How can a protein grip a surface that is greasy in the middle and charged at the rim? This site on coenzyme PQQ synthesis protein D (PqqD) from Synechococcales combines nonpolar helix residues, an exposed strand edge and scattered charges. The binder is a nanobody, numbered sequentially along its chain. All structures and outcomes here are computed predictions, not measurements.

Target sequence: MSFQRLMTSSTKRFKQHHHAVCTELDGEVALFQSKTCDYLVLNETGSAIWKVLKAQPTLPEICKHLQDEYEVAPDECKLSVEAWLEAALEKNVIVVVDD

Starting binder: EVKLVESGGGLVQPGGSLRLSCAASGSIPNMKAVGWYRQTPGKQRDLVADIFAFDMLYYGDSVKGRFTISRDNTKNTVYLQMNSLKPEDTAVYYCYGRSRSGEKYWGQGTQVTVSS

This is the structural model for those sequences.
């Protein structure tokens, strides 16, 4: 099984990184990674993903949440959420849940 | 194939503003990431700002609060609005894109010089 297939497995869960300090202004989430001092701004959809991470969801659970709030094709939602998670992991604002 | 062309660089006094533009020959909405790097002589390129999926915006610490990245998908263009410029912002600024397949694209660069 390739590493990429493992990363797209429906069993992986994601959570917010404890060094990512969160601030919300006018419905948009801003993140400050306290170790790297990097700054991220999330739009409405990205903020929704961020907030649902408190429940430590899987990728399918994130997609279901977004599809319930938006009329998006399941495949396009999955691709966009995967890209969002990959970027968030790269910027050290989320982590994969152990176990 | 995607080609990226920067414009808007130049000479500006400290405290001034510049707006960089990056025109793309390919569709920017299909890119995994688009943004700006800068490079001073003898140093590696530093990431300035990126746009990711769902318009997640990233800013480096040194430009936070002063620079704004945006895009206009109808014009296939990425912008960097640079305000409150400092001499430390002097660099060659490169437009950058990464496709969903992982291919990297770079513009030729535009010089920004902040000097009194």
């Amino acid at each position: 099984m390739s590493f990429q297939r493992l990363m797209t497995s429906s069993t992986k869960r994601f959570k917010q990184h404890h060094h990512a300090v969160c601030t919300e202004l006018d419905g948009e989430v801003a993140l400050f990674q306290s170790k790297t001092c990097d700054y991220l701004v999330l739009n409405e959809t990205g903020s929704a993903i961020w907030k649902v991470l408190k429940a430590q969801p899987t990728l399918p659970e994130i997609c279901k949440h977004l599809q319930d709030e938006y009329e998006v094709a399941p495949d396009e939602c999955k691709l966009s959420v995967e890209a969002w998670l990959e970027a968030a992991l790269e910027k050290n604002v989320i982590v994969v849940v152990d176990d | 194939e995607v080609k990226l062309v920067e414009s808007g660089g130049g000479l500006v006094q400290p405290g001034g503003s510049l707006r960089l533009s990056c025109a793309a020959s390919g569709s920017i909405p299909n890119m995994k990431a688009v943004g700006w790097y800068r490079q001073t002589p003898g140093k590696q390129r530093d990431l300035v700002a990126d746009i990711f999926a769902f318009d997640m915006l990233y800013y480096g610490d040194s430009v936070k609060g002063r620079f704004t990245i945006s895009r206009d998908n109808t014009k296939n263009t990425v912008y960097l609005q640079m305000n409150s410029l400092k001499p430390e912002d002097t660099a060659v600024y490169y437009c950058y894109g990464r496709s969903r397949s992982g291919e990297k694209y770079w513009g030729q660069g535009t010089q920004v010089t902040v000097s009194s």

Each step edits the running best, initially the starting binder. Edited residues always belong to the binder.

## Step 1: position 58

Problem: Y58, in the CDR2 loop, hydrogen-bonds to target D38 and packs against target D38 and K91. What happens to predicted binding in the Y58→L variant?

Solution: It likely goes down sharply, and no reliable complex emerges. Leucine changes both shape and polarity, and the contacts do not reveal which matters.

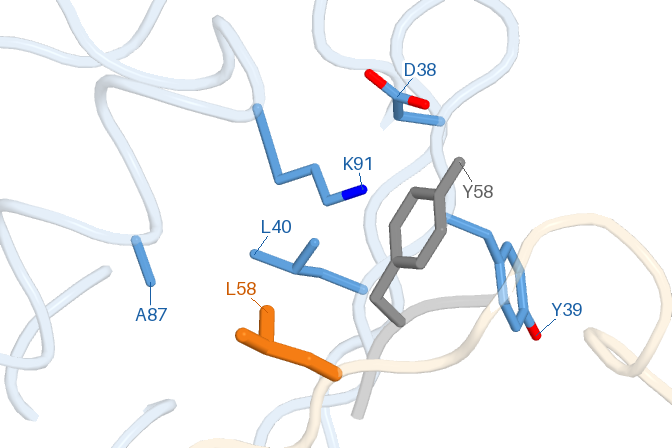
Y58→L near target D38, L40 and K91, with the old side chain gray, the new one orange and target residues blue. Each close-up shows one of several predicted models, with close polar atoms joined by dashes; only those that persist from model to model count as bonds in the text.

## Step 2: positions 54 and 59

Problem: F54 nestles among target T45, I49, L66, S80, V81 and W84, its backbone hydrogen-bonded to N43. Y59 packs on target Y39 and pairs with its backbone. Does F54→T/Y59→H strengthen the predicted hold?

Solution: No, modelled binding gets much weaker, with no dependable pose. Threonine may underfill the nonpolar pocket, though histidine could share the blame.

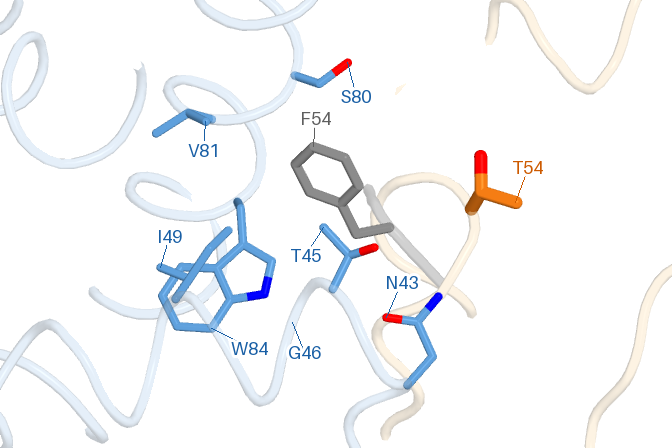
F54→T overlaid on the earlier pose, near target I49, V81 and W84.

## Step 3: positions 56 and 58

Problem: M56 lies against target L40, L42, W84, A87 and A88, while Y58 meets target D38 and K91. Is M56→F/Y58→R a good or bad idea for binding?

Solution: Bad idea; predicted binding drops steeply and the docking becomes uncertain. A rigid ring may not fit where methionine bends, and arginine may repel target K91.

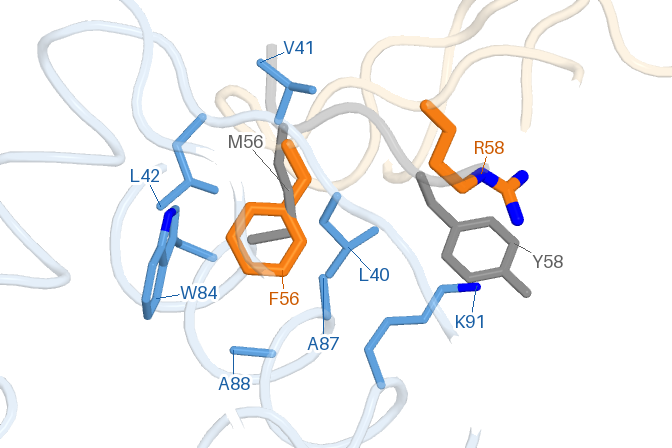
M56→F/Y58→R near target L40, W84 and K91.

## Step 4: positions 54 and 98

Problem: F54 fills the pocket by target W84, and R98 in CDR3 forms a salt bridge with target E90. True or false: F54→W/R98→I makes a weaker predicted binder.

Solution: True, it is predicted to be far weaker, without a settled pose. Tryptophan may overfill the pocket and isoleucine cannot form a salt bridge, but the effects are inseparable here.

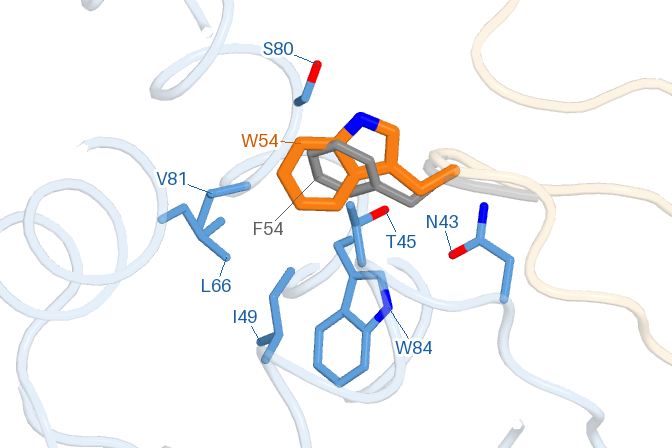
F54→W near target I49, L66 and W84.

## Step 5: positions 55 and 56

Problem: D55, in CDR2, only grazes target V41 and N43, whereas M56 packs closely around target L42 and W84. Does D55→S/M56→L reduce predicted binding?

Solution: Yes, it reduces it greatly, leaving no trustworthy complex. Branched leucine may fit methionine's space poorly, or the loop may depend on aspartate.

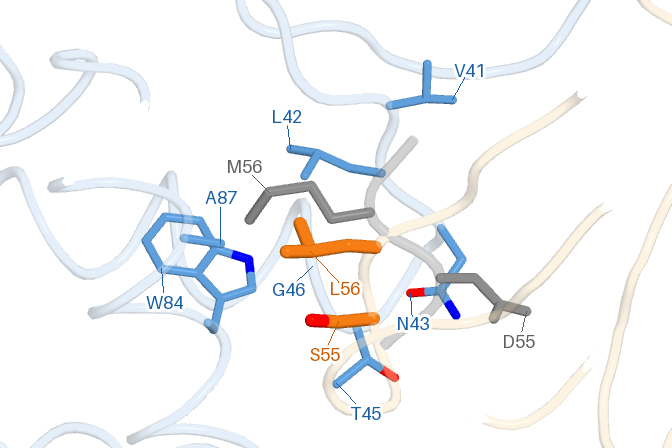
D55→S/M56→L near target L42, N43 and W84.

## Step 6: position 57

Problem: L57 packs against target V41, and their backbones hydrogen-bond. Judge the L57→Y variant: does predicted binding drop?

Solution: Yes, it drops heavily, and the binder finds no convincing placement. Tyrosine has the same backbone groups, so its larger, partly polar side chain probably suits this strand pairing poorly.

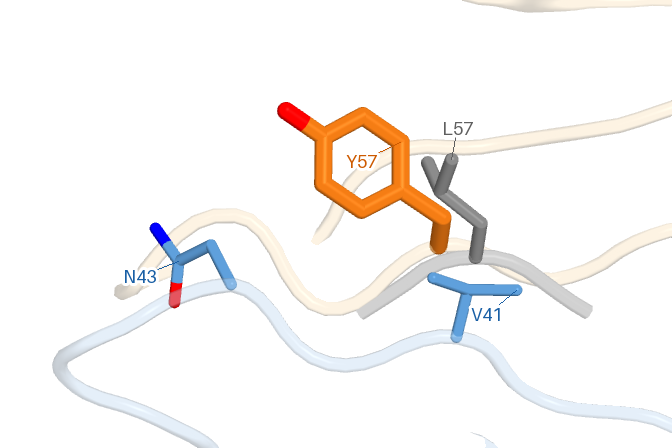
L57→Y near target V41 and N43.

## Step 7: positions 53 and 56

Problem: A53, in CDR2, rests on target A83 and W84, and M56 also touches that tryptophan. What happens to predicted binding with A53→D/M56→I?

Solution: It likely falls a long way, and the pose is unresolved. Burying aspartate against a nonpolar helix face should be costly, although isoleucine's branching could also interfere.

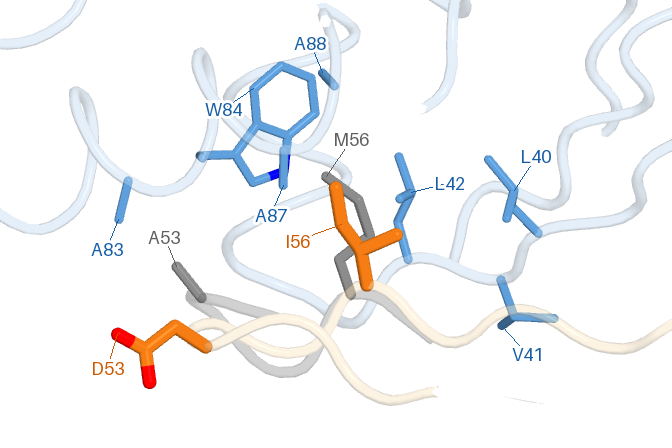
A53→D/M56→I near target L42, A83 and W84.

## Step 8: positions 52 and 53

Problem: F52, in CDR2, leans on target A87 and K91, and A53 on target A83 and W84. Does F52→L/A53→V strengthen the predicted hold?

Solution: No, modelled binding gets weaker. L52 keeps both partners, but V53 touches only target A83, and binder F54 loses target V81. Valine may push the loop off the helix, though neither edit is isolated.

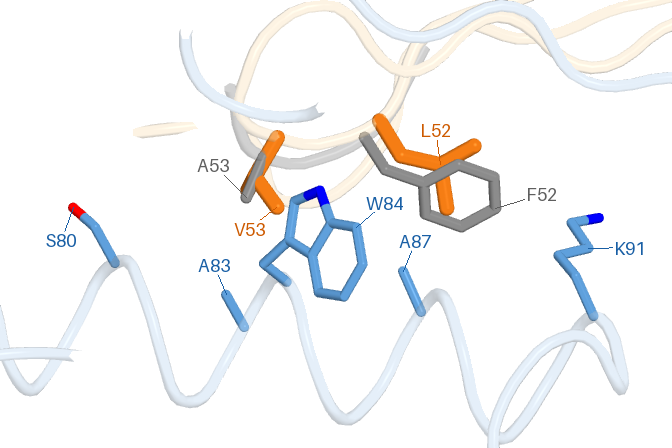
F52→L/A53→V near target A83, W84 and A87.

## Step 9: positions 55 and 58

Problem: D55 brushes target V41 and N43, while Y58 hydrogen-bonds to target D38 and packs on K91. Is D55→L/Y58→F a good or bad idea?

Solution: Bad idea; predicted affinity falls steeply, with no reliable pose. Each edit removes a polar group, and this pair alone cannot show which is responsible.

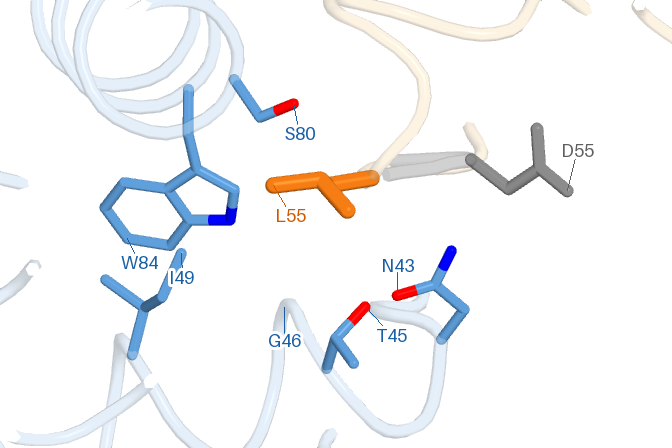
D55→L near target N43, T45 and G46.

## Step 10: position 55

Problem: D55 makes only glancing contact with target V41 and N43. True or false: D55→E makes a weaker predicted binder.

Solution: True, it is expected to be much weaker, and no clear complex forms. The charge is unchanged and the sparse contacts explain little. Aspartate often stabilizes tight turns, so it may shape the loop carrying F54 and M56, which would also fit steps 5 and 9.

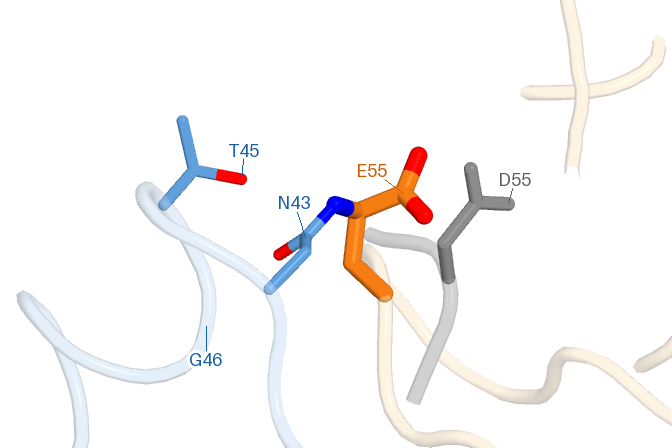
D55→E near target N43, T45 and G46.

## Step 11: position 58

Problem: Y58 sits between target D38 and K91, which carry opposite charges. Does Y58→R alone reduce predicted binding?

Solution: Yes, it reduces it sharply, with no credible docking. Repulsion from target K91 or poorer nonpolar packing may outweigh any attraction to D38. Step 3 therefore cannot be blamed specifically on M56→F.

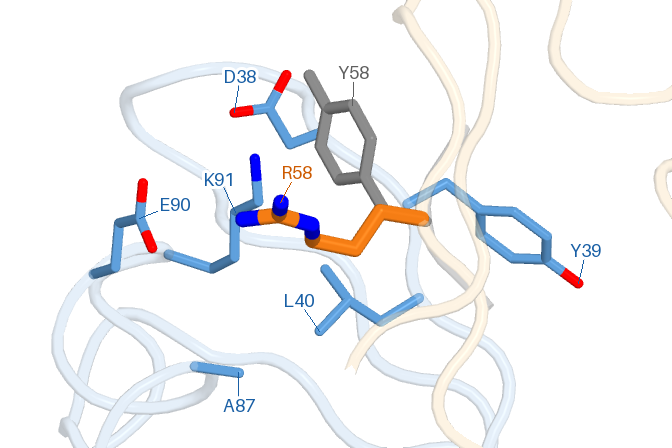
Y58→R overlaid on the earlier pose, near target D38, L40 and K91.

## Step 12: position 57

Problem: L57 covers target V41 where the two backbones pair. Judge L57→N: does predicted binding drop?

Solution: Yes, it drops greatly, leaving the pose in doubt. Asparagine is near leucine's size but polar. Together with step 6, this suggests that target V41 favors a medium-sized aliphatic neighbor.

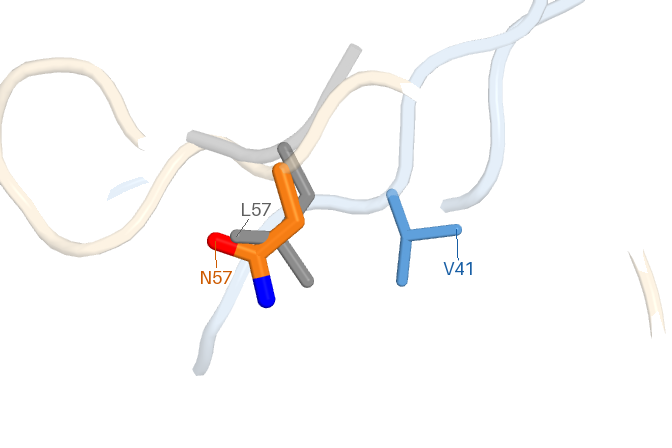
L57→N beside target V41.

## Step 13: positions 50 and 52

Problem: D50, in CDR2, just reaches target K91, and F52 packs on target A87 and K91. What happens to predicted binding with D50→E/F52→K?

Solution: It likely goes far down, with no dependable complex. The new lysine may repel target K91, or the longer glutamate may crowd its surroundings.

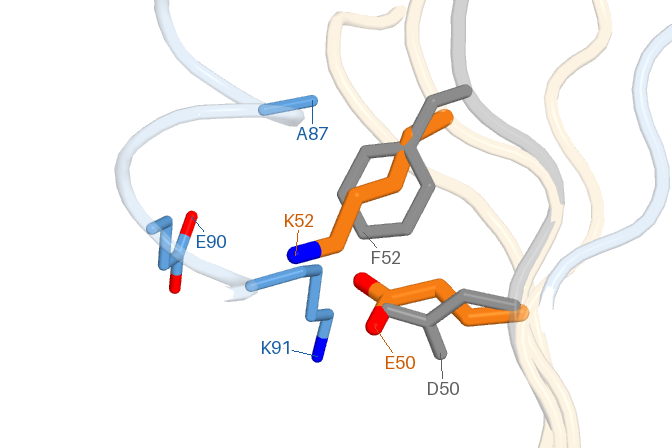
D50→E/F52→K overlaid on the earlier pose, near target A87, E90 and K91.

## Step 14: positions 58 and 100

Problem: Y58 hydrogen-bonds to target D38 and packs on D38 and K91. R100, in CDR3, skims target L79 and A83. Does Y58→F/R100→Y strengthen the predicted hold?

Solution: Yes, it strengthens modelled binding and becomes the running best. F58 gives up the hydrogen bond but keeps its packing and adds target L40, while Y100 settles on target L79. Binder A53 gains target S80, binder D61 forms a backbone hydrogen bond with target D38, and binder K64 leaves target Y39.

Both new side chains plausibly suit their nonpolar neighbors, so neither earns sole credit. Since phenylalanine is tolerated here, D55→L becomes the likelier culprit in step 9.

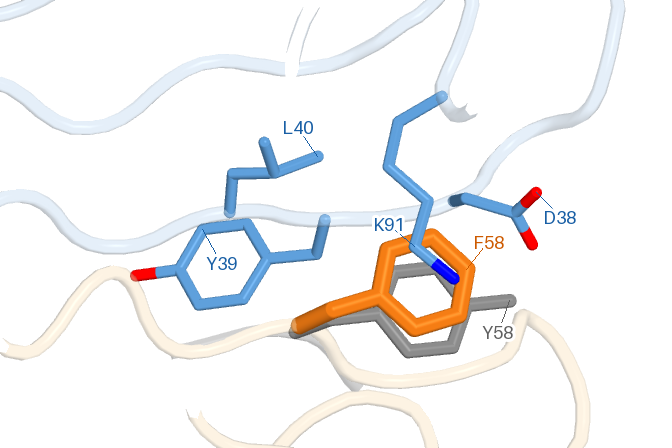
Y58→F near target D38, L40 and K91.

## Step 15: positions 58 and 98

Problem: F58 packs on target D38, L40 and K91, and R98 pairs with target E90. Is F58→V/R98→E a good or bad idea?

Solution: Neither, really; predicted binding holds about steady, and the running best stays. V58 keeps target L40 and K91, while E98 has no lasting partner. Binder D61 loses its bond to target D38, and binder K64 regains target Y39.

Neither the ring nor the salt bridge appears essential in this background. The contacts do not explain why valine is tolerated when leucine was not in step 1.

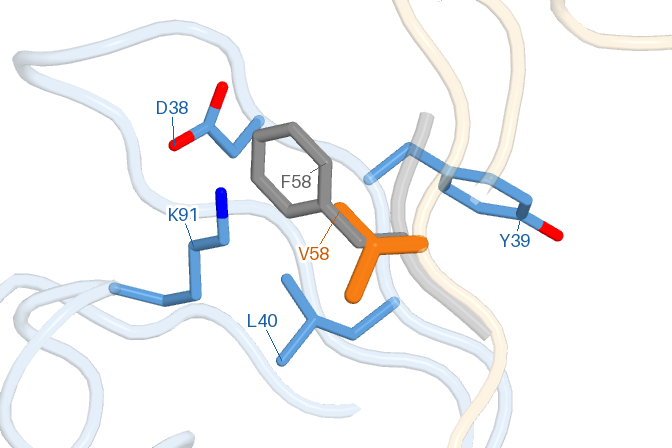
F58→V near target D38, L40 and K91.

## Step 16: position 52

Problem: F52 lays its ring against target A87 and K91. True or false: F52→G makes a weaker predicted binder.

Solution: False, it is predicted to be stronger and becomes the running best. G52 makes no steady contact, but binder K32 in CDR1 now packs on target A83, and R98 adds a salt bridge with target E86. Binder A53 and D55 lose touch with target S80 and N43, respectively.

Removing the side chain may let neighboring loops settle against the helix, room that leucine and lysine would not have provided.

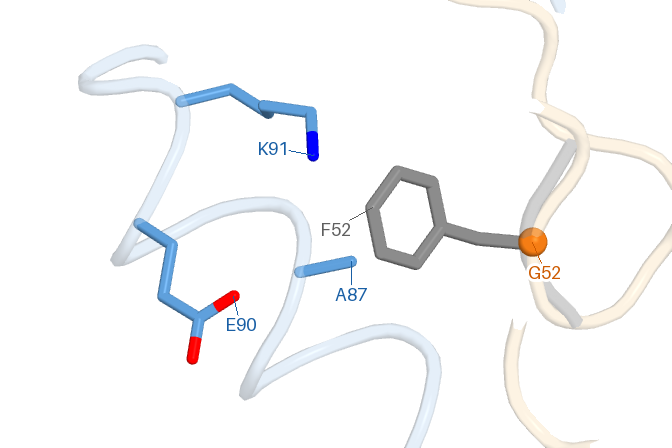
F52→G near target A87, E90 and K91.

## Step 17: positions 98 and 101

Problem: R98 forms salt bridges with target E86 and E90, while S101 in CDR3 has no steady target contact. Does R98→K/S101→N reduce predicted binding?

Solution: No, it increases it, and both edits are kept. K98 retains both salt bridges and N101 still has no steady partner, so these contacts leave the gain unexplained.

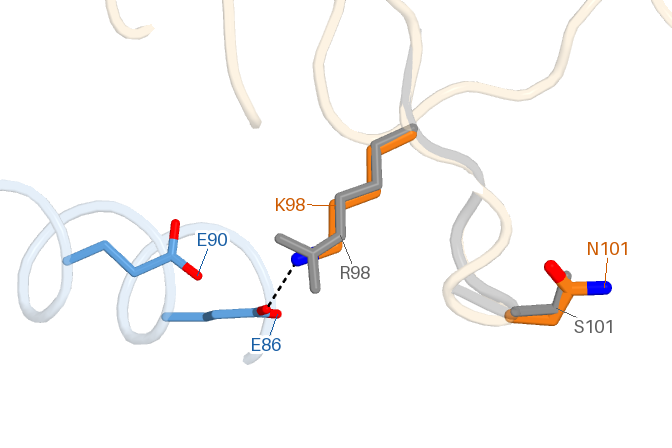
R98→K/S101→N near target E86 and E90.

## What the target wants

The best design overall comes from step 17 and carries F52→G/Y58→F/R98→K/R100→Y/S101→N. It is predicted to bind far better than the start, with a confidently modelled interface.

Final binder: EVKLVESGGGLVQPGGSLRLSCAASGSIPNMKAVGWYRQTPGKQRDLVADIGAFDMLFYGDSVKGRFTISRDNTKNTVYLQMNSLKPEDTAVYYCYGKSYNGEKYWGQGTQVTVSS

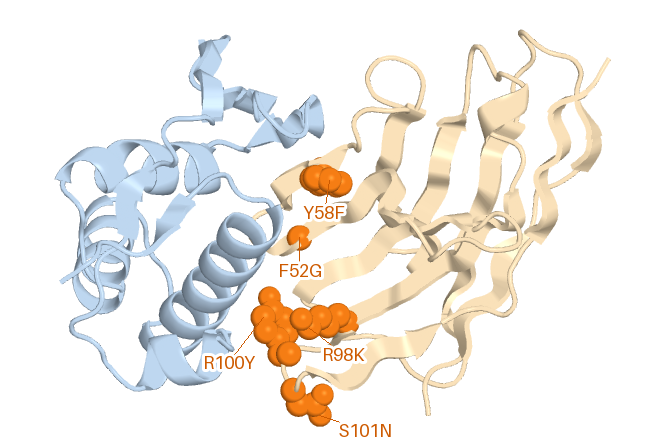
The final complex, with the target pale blue, the binder pale orange and side chains changed from the start as orange spheres.

The predictions favor a nonpolar CDR2 core. Binder F54 fills the pocket by target I49, L66, V81 and W84, flexible M56 covers target L40, L42 and W84, and small A53 fits against the helix, although these three were only changed alongside other edits. Binder L57 and Y59 pair with the target's strand at V41 and Y39. Aspartate is favored at binder position 55, glycine at 52, and phenylalanine, or possibly valine, at 58.

Around the rim, the favored design matches charges: binder K32 with target E86, K98 with target E86 and E90, and D50 with target K91. Binder Y100 covers target L79 and A83, and framework D61 and K64 hydrogen-bond near target C37 and D38.

The predictions argue against bulk at binder position 52, glutamate at 55, tyrosine or asparagine at 57, and arginine or leucine at 58. Less certainly, they also discourage resizing the core side chains at 53, 54 and 56.